# A nanobody against an EfeO-type cupredoxin-like domain

The binder covers a patch of loops on its target, an EfeO-type cupredoxin-like domain-containing protein from Acidobacteriota. Phenylalanine, proline and methionine side chains lie there among polar and acidic residues.

Target sequence: MGLVAVERPKPKTHTVIIEGMRFQPESLTVARGDTIVWVNKDMFPHTATSEGGRFDSQSIQAEKSWTFTAGKKGEFAYTCTFHPTMKAVLYVK

Starting nanobody: EVQLVESGGGLVQAGGSLRLSCVASGITISNSVLAWYRQPPGNERDWVATIDGSSGFYADSVKGRFTVSRDNAKNTLYLQMNSLEPEDTATYYCWDSRARIWGQGTLVTVSS

The predicted pose of the binder on its target:
């Protein structure tokens, strides 16, 4: 009797929109190996910067984007360092 | 030690003007993106303005009335507030993105 093969899910790409001084969505769950793209739709710069230093986009200029591949499982709170009232969380499963 | 100290707040009549200052010590602001926030009584801090290099960006509620600027030689961030309205009443804070610190705040009260 053979083993049933379990196909690994393909990596997915997720988009976070930065607009109106908010990350949209403010809570995002992804799988390890997935890619996240932050797209800045405000007319001024933002960052996506995690607590603890897991990721830091540096400045994402108006109309630009930043891409990150989730390599470590966990919960990663992040903010815009230019506008610290902007908060969000990335969950990597 | 890195500090930001706001000053220039006070009581002003509607239609009046104030200029706020934020003096930095322990860090050179020329390389920072800097922001002004305000906290109305009983409310959360709201974004007011950001300066990146020489470029200023503003919340809709203050566009055309407020101007953010800096003097790198004096290590100081400014907020010029014109045509003040009672809704501008708040404690105003500066924020430095490199040091990730707030100042202590300066109170602005606009009377009708």
């Amino acid at each position: 009797m053979g083993l049933v093969a379990v196909e690994r899910p393909k990596p997915k790409t997720h988009t976070v929109i930065i607009e109106g001084m908010r990350f949209q969505p403010e809570s995002l769950t992804v799988a390890r190996g997935d890619t996240i793209v932050w797209v800045n739709k405000d007319m001024f710069p933002h960052t996506a910067t995690s607590e603890g230093g897991r990721f830091d986009s540096q400045s994402i200029q108006a109309e630009k984007s930043w891409t990150f591949t989730a390599g470590k499982k966990g919960e990663f709170a992040y903010t815009c360092t230019f506008h610290p009232t902007m908060k969000a969380v990335l969950y990597v499963k | 030690e890195v500090q930001l100290v706001e000053s220039g707040g006070g009581l002003v009549q509607a239609g009046g003007s104030l200029r706020l200052s934020c003096v930095a010590s322990g860090i050179t602001i020329s390389n920072s993106v800097l922001a002004w926030y305000r906290q109305p009584p009983g409310n959360e801090r709201d974004w007011v303005a950001t300066i990146d290099g020489s470029s200023g960006f503003y919340a809709d509620s203050v566009k055309g009335r407020f101007t953010v600027s800096r003097d790198n030689a004096k290590n100081t961030l400014y907020l010029q507030m014109n045509s003040l309205e009672p809704e501008d009443t708040a404690t105003y804070y500066c924020w430095d993105s490199r040091a990730r610190i707030w100042g202590q705040g300066t109170l602005v009260t606009v009377s009708s």

Every structure and outcome here is computed, so the labels reflect predicted interfaces and not measured affinities. Residues are numbered sequentially along each chain, not by an antibody scheme.

All substitutions are in the binder. Each trial modifies the baseline, the best design so far, and is carried forward only if it beats that baseline.

## Trial 1: threonine 50 to glutamine, arginine 100 to serine

Thr50 in CDR2 hydrogen-bonds to target His83, and Arg100 in CDR3 rests against target Thr81. What happens when the first grows and the second shrinks?

Prediction: The variant is a far poorer predicted binder, with no reliable pose. Glutamine may be too long to sit beside His83, but either substitution could be responsible.

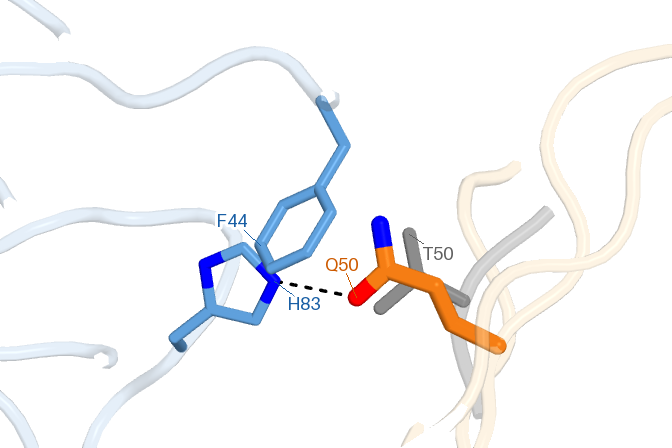
Threonine 50 to glutamine with target Phe44 and His83; in close-ups, old side chains are gray, new ones orange and target residues blue. These views use one predicted model apiece and draw its polar contacts as dashes; only those that persist from model to model count as bonds in the text.

## Trial 2: aspartate 52 to leucine, phenylalanine 57 to tyrosine

In CDR2, Asp52 touches target Pro45, while Phe57 lies against target Phe44 and Pro45. How does the design fare without the charge and with an added hydroxyl?

Prediction: It comes out behind. Leu52 reaches target Phe82 as well as Pro45, and Tyr57 keeps the ring contacts, but Arg100 leaves target Thr81. Extra nonpolar contact apparently does not guarantee a gain.

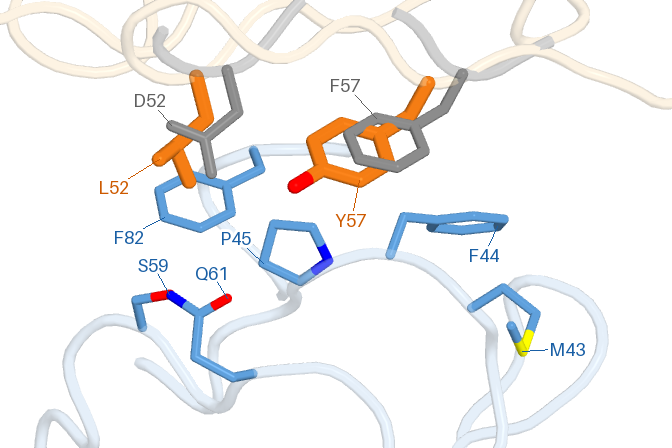
Aspartate 52 to leucine and phenylalanine 57 to tyrosine, with target residues including Phe44, Pro45 and Phe82.

## Trial 3: valine 33 to alanine, serine 97 to glycine

Val33 in CDR1 and Ser97 in CDR3 both press against target Phe82. What does trimming them do?

Prediction: This is a better predicted binder and becomes the baseline. Ala33 touches target Thr81 and Phe82, while Gly97 only grazes Thr81. Binder Tyr37 trades its contacts with target Thr85 for a hydrogen bond to the Phe82 backbone. Thr50 gives up its bond to target His83 and packs against Phe82, and Asp52 gains a hydrogen bond to target Ser59. The smaller pair probably lets Phe82 settle further into the binder, though neither substitution can be credited alone.

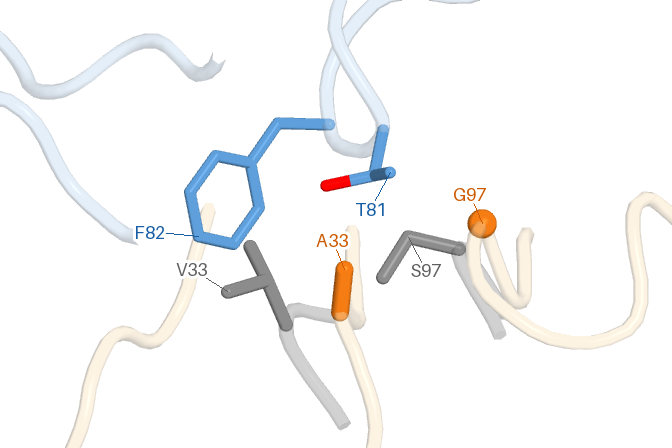
Valine 33 to alanine and serine 97 to glycine, with target Thr81 and Phe82 and the old binder laid onto the new pose.

## Trial 4: alanine 33 to serine, arginine 100 to lysine

Ala33 sits against target Thr81 and Phe82, and Arg100 now lies near the like charge of target Lys87. What follows from a hydroxyl at 33 and a different positive group at 100?

Prediction: The variant comes out ahead and is the new baseline. Ser33 keeps the packing and adds a hydrogen bond to Thr81, while Lys100 brushes target Glu51. The new bond, reduced charge repulsion, or both may explain the gain.

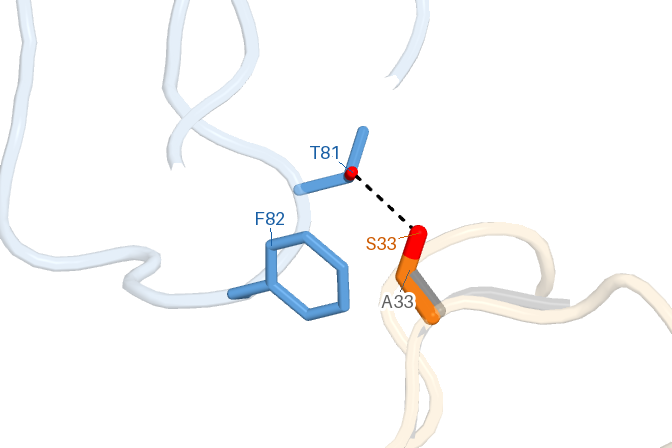
Alanine 33 to serine, with target Thr81 and Phe82.

## Trial 5: phenylalanine 57 to valine, tryptophan 95 to isoleucine

Phe57 covers target Phe44 and Pro45. Trp95 in CDR3 packs against target Pro84 and hydrogen-bonds to the target's Thr81 backbone. Can branched aliphatic side chains do these jobs?

Prediction: The design is far inferior by the score, and its placement is uncertain. Both replacements lack a broad, flat face, and isoleucine has no side-chain hydrogen-bond donor, which may account for the loss.

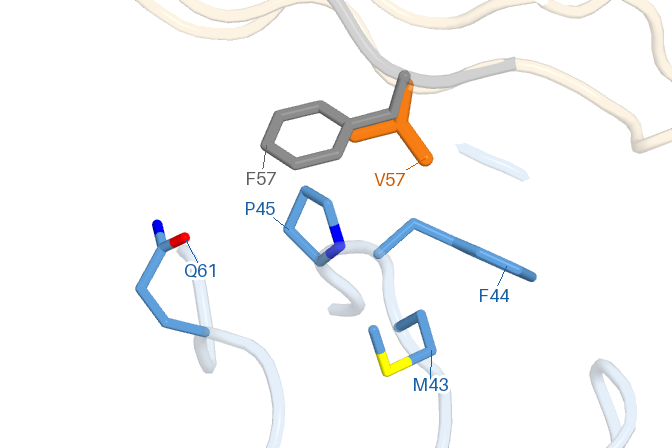
Phenylalanine 57 to valine, laid onto the baseline pose, with target Met43, Phe44, Pro45 and Gln61.

## Trial 6: phenylalanine 57 to isoleucine, lysine 100 to histidine

Phe57 meets target Phe44 and Pro45, whereas Lys100 only skims target Glu51. How do isoleucine and histidine compare?

Prediction: Binding is predicted to be much weaker, and no dependable pose emerges. Given how little Lys100 touches, the missing ring at 57 is the likelier cause.

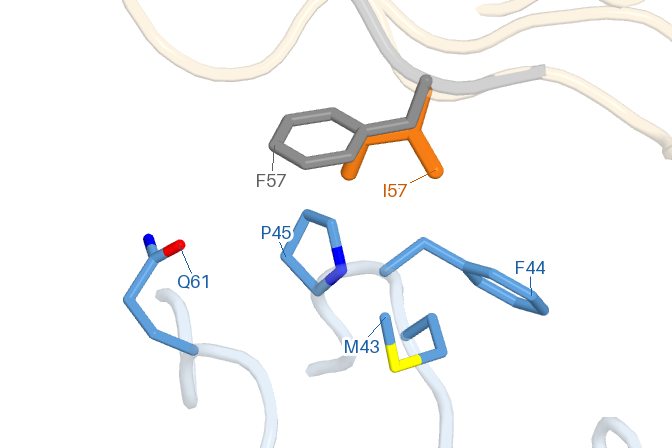
Phenylalanine 57 to isoleucine, laid onto the baseline pose, with target Met43, Phe44, Pro45 and Gln61.

## Trial 7: aspartate 52 to alanine, phenylalanine 57 to tyrosine

In this baseline, Asp52 packs against target Pro45 and Phe82 and hydrogen-bonds to target Ser59 and Gln61. Phe57 rests on target Phe44 and Pro45. What if one loses its polar group and the other gains one?

Prediction: The variant falls far behind. Ala52 retains only the Pro45 contact, while Tyr57 keeps its packing and hydrogen-bonds to Gln61. That bond seemingly cannot replace what aspartate supplies.

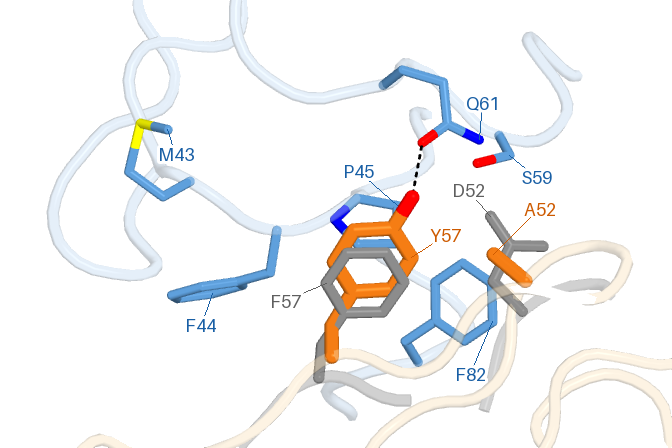
Aspartate 52 to alanine and phenylalanine 57 to tyrosine, with target residues including Pro45, Ser59, Gln61 and Phe82.

## Trial 8: serine 33 to isoleucine, tryptophan 95 to glutamine

Ser33 hydrogen-bonds to target Thr81 beside Phe82, and Trp95 bonds to the Thr81 backbone while leaning on target Pro84. Does the interface accept a hydrophobic residue at 33 and a flexible amide at 95?

Prediction: The result is a much poorer predicted binder, without a trustworthy pose. Isoleucine cannot make serine's bond, and glutamine, though a donor, probably cannot match tryptophan's packing.

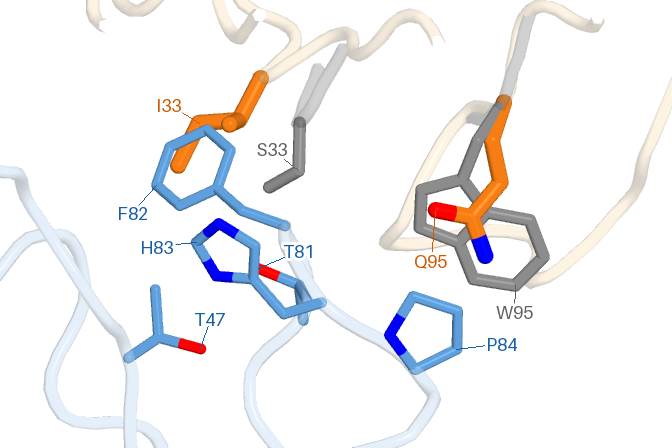
Serine 33 to isoleucine and tryptophan 95 to glutamine, laid onto the baseline pose, with target residues including Thr81, Phe82 and Pro84.

## Trial 9: isoleucine 51 to proline, arginine 98 to isoleucine

Ile51 in CDR2 makes only glancing contact with target Phe82, and Arg98 in CDR3 forms a salt bridge with target Asp56. What do proline and isoleucine bring?

Prediction: The design is predicted to bind far more weakly, and its position is unresolved. Isoleucine cannot form the salt bridge, and proline may distort the backbone next to Asp52.

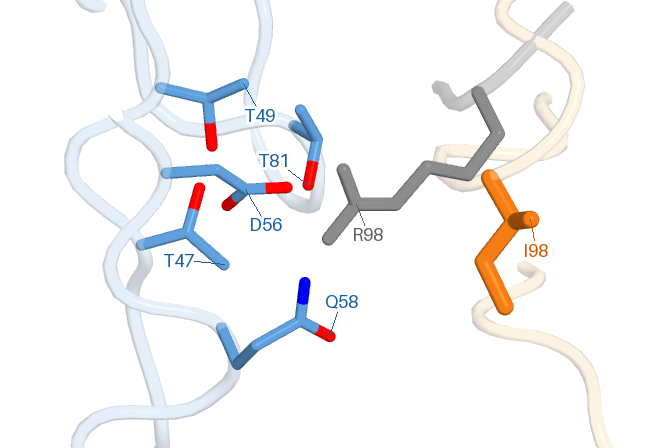
Arginine 98 to isoleucine, with target residues including Thr49, Asp56 and Gln58.

## Trial 10: aspartate 52 to methionine, tryptophan 95 to tyrosine

Asp52 bonds to target Ser59 and Gln61, and Trp95 engages the target's Thr81 backbone and Pro84. Can a nonpolar chain and a different aromatic ring stand in?

Prediction: By the score, this pair is far inferior, and no convincing pose is found. Methionine is ill suited to aspartate's hydrogen bonds, and tyrosine holds its donor in a different place from tryptophan. Either could matter.

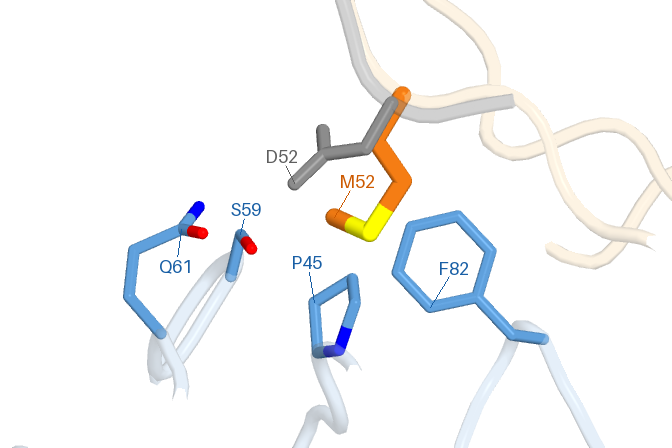
Aspartate 52 to methionine, laid onto the baseline pose, with target Pro45, Ser59, Gln61 and Phe82.

## Trial 11: serine 33 to isoleucine, arginine 98 to glycine

Ser33 bonds to target Thr81 and touches Phe82, while Arg98 pairs with target Asp56. What comes of adding bulk at 33 and removing the side chain at 98?

Prediction: The variant comes out far behind. Ile33 packs against target Pro45 and Phe82 without the Thr81 bond, and Gly98 makes no lasting contact. Binder Phe57 picks up target Met43, but the Tyr37, Thr50 and Asp52 contacts gained in trial 3 disappear. Thr50 returns to target His83 and Tyr37 to target Thr85. Bulk at 33 may push the binder back toward its starting arrangement, with the lost salt bridge adding to the cost.

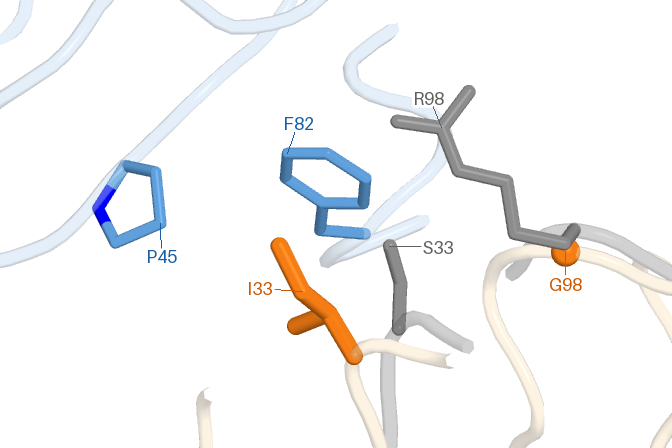
Serine 33 to isoleucine and arginine 98 to glycine, with target Pro45 and Phe82 and the old binder laid onto the new pose.

## Trial 12: alanine 35 to leucine, aspartate 52 to serine

Ala35 in CDR1 just reaches target Phe82, and Asp52 bonds to target Ser59 and Gln61. How do a larger hydrophobic residue and a shorter polar one perform?

Prediction: Much weaker binding is predicted, with no clear placement on the target. Leucine may crowd Phe82, and serine may be too short to reach aspartate's partners.

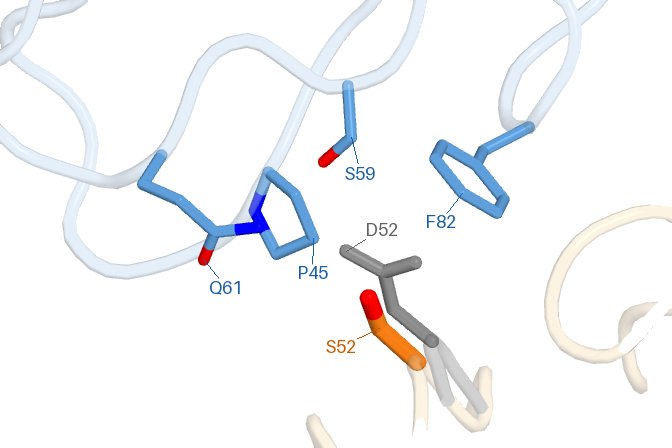
Aspartate 52 to serine, laid onto the baseline pose, with target Pro45, Ser59, Gln61 and Phe82.

## Trial 13: leucine 34 to methionine, threonine 50 to isoleucine

Leu34 in CDR1 grazes target Phe82, and Thr50 packs against it. What is the effect of methionine at 34 and a fully nonpolar side chain at 50?

Prediction: This is a poorer predicted binder. Met34 still only grazes Phe82, Ile50 extends its packing to target Pro45 and His83, and binder Arg98 gains a hydrogen bond to target Gln58. These contacts do not explain the decline.

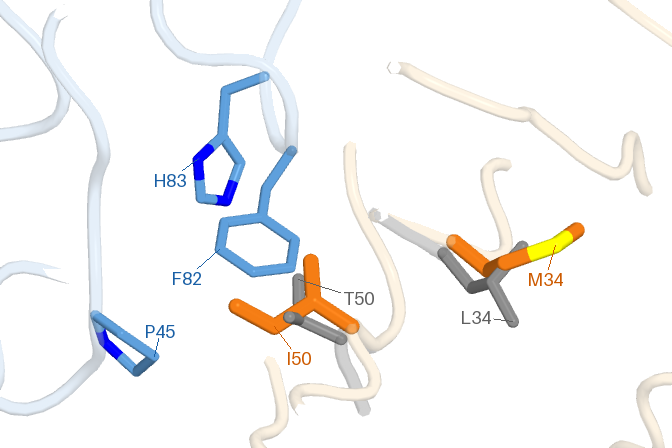
Leucine 34 to methionine and threonine 50 to isoleucine, with target Pro45, Phe82 and His83.

## Trial 14: serine 33 to lysine, glycine 97 to alanine

Ser33 lies against target Thr81 and Phe82, bonding to the former, and Gly97 brushes Thr81. What happens when both grow?

Prediction: The design lands far behind the baseline and has no reliable pose. A long, charged lysine probably fits poorly beside Phe82. Alanine's share is unclear, since the starting design accommodates serine at 97.

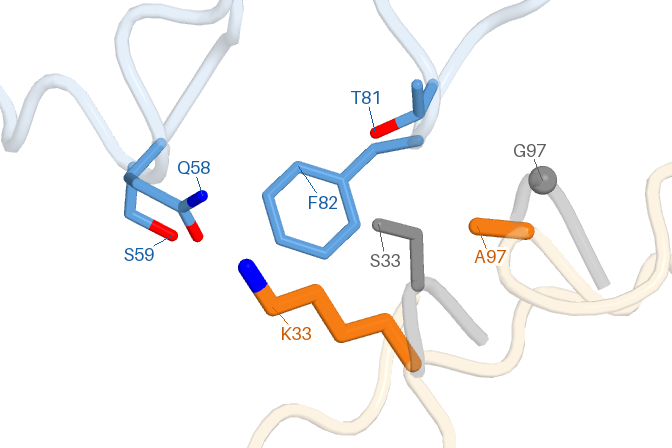
Serine 33 to lysine and glycine 97 to alanine, with target Gln58, Ser59, Thr81 and Phe82.

## Trial 15: phenylalanine 57 to leucine, glycine 97 to leucine

Phe57 rests on target Phe44 and Pro45, and Gly97 has slight contact with target Thr81. Does leucine suit these sites?

Prediction: The variant is far inferior by the score, and how it would dock is uncertain. Leu57 lacks the flat ring, while Leu97 may obstruct the target loop carrying Thr81 and Phe82.

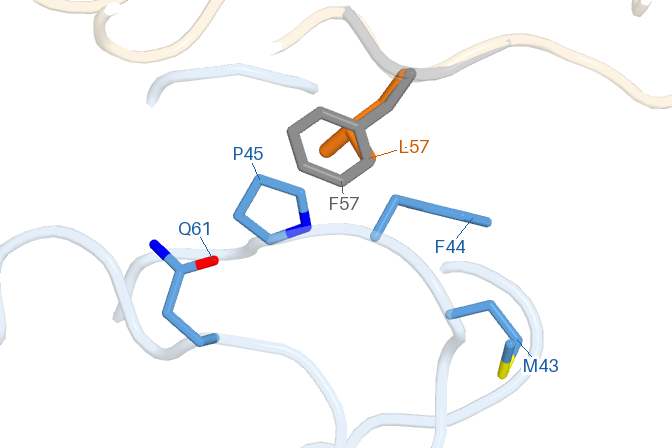
Phenylalanine 57 to leucine, laid onto the baseline pose, with target Met43, Phe44, Pro45 and Gln61.

## Trial 16: leucine 34 to asparagine, phenylalanine 57 to tyrosine

Leu34 skims target Phe82, and Phe57 covers target Phe44 and Pro45. How does making both more polar play out?

Prediction: It gives a much poorer predicted binder. Asn34 and Tyr57 keep their predecessors' contacts, and binder Thr50 regains its bond to target His83, so the contacts offer no explanation. Position 34 usually faces a nanobody's core, where asparagine could unsettle CDR1.

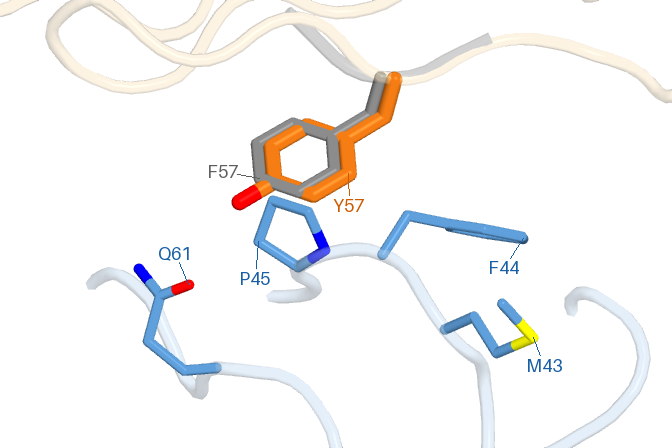
Phenylalanine 57 to tyrosine, with target Met43, Phe44, Pro45 and Gln61.

## Trial 17: phenylalanine 57 to leucine, glycine 97 to glutamine

Phe57 packs against target Phe44 and Pro45, and Gly97 sits at the edge of target Thr81. What if leucine at 57 is paired with a polar side chain at 97?

Prediction: This design is also expected to bind far more weakly, with no dependable pose. The outcome resembles trial 15, pointing to the lost ring, bulk at 97, or both.

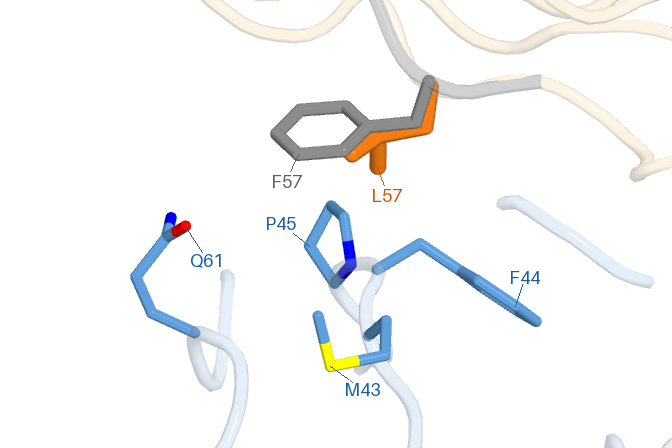
Phenylalanine 57 to leucine, laid onto the baseline pose, with target Met43, Phe44, Pro45 and Gln61.

## The best design

The design from trial 4 is the best overall. It has a confidently modelled interface and is a far better predicted binder than the start. Its net substitutions are valine 33 to serine, serine 97 to glycine and arginine 100 to lysine.

Final nanobody: EVQLVESGGGLVQAGGSLRLSCVASGITISNSSLAWYRQPPGNERDWVATIDGSSGFYADSVKGRFTVSRDNAKNTLYLQMNSLEPEDTATYYCWDGRAKIWGQGTLVTVSS

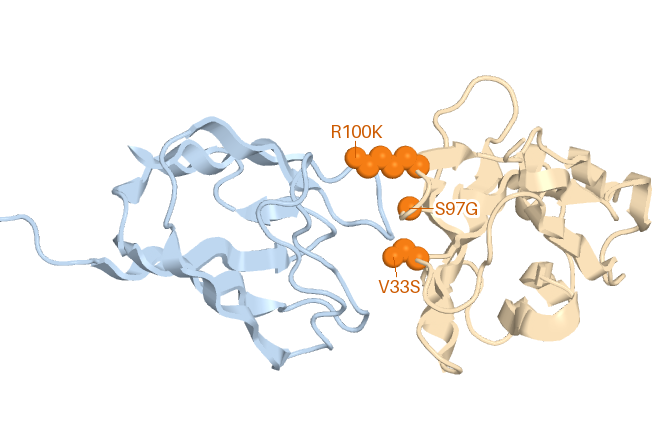
The whole final complex, with the target pale blue, the binder pale orange and side chains that differ from the start as orange spheres.

## What this target wants from a binder

Around target Thr81 and Phe82, the predictions favor small binder residues: serine at 33 to hydrogen-bond to Thr81, glycine at 97 and threonine at 50.

They favor aromatic side chains around that center. Binder Phe57 covers target Phe44 and Pro45, and Trp95 bonds to the target's Thr81 backbone while packing against Pro84. The framework, which no trial alters, also contributes. Trp47 meets target Met21, Phe44 and His83 and bonds to His83, Tyr37 bonds to the target's Phe82 backbone, and both Tyr37 and Trp102 touch Pro84.

On the polar side, they favor binder Asp52 for target Ser59 and Gln61, and binder Arg98 for target Asp56. Lysine at 100 is part of an improved pair but makes little contact.

Because substitutions come in pairs, each individual preference is an inference. With that caveat, the predictions argue against bulk at 33, 35, 50 or 97, aliphatic residues at 57, and replacing Leu34, Asp52, Trp95 or Arg98. Tyrosine at 57 preserves the ring contacts but appears in no improved design.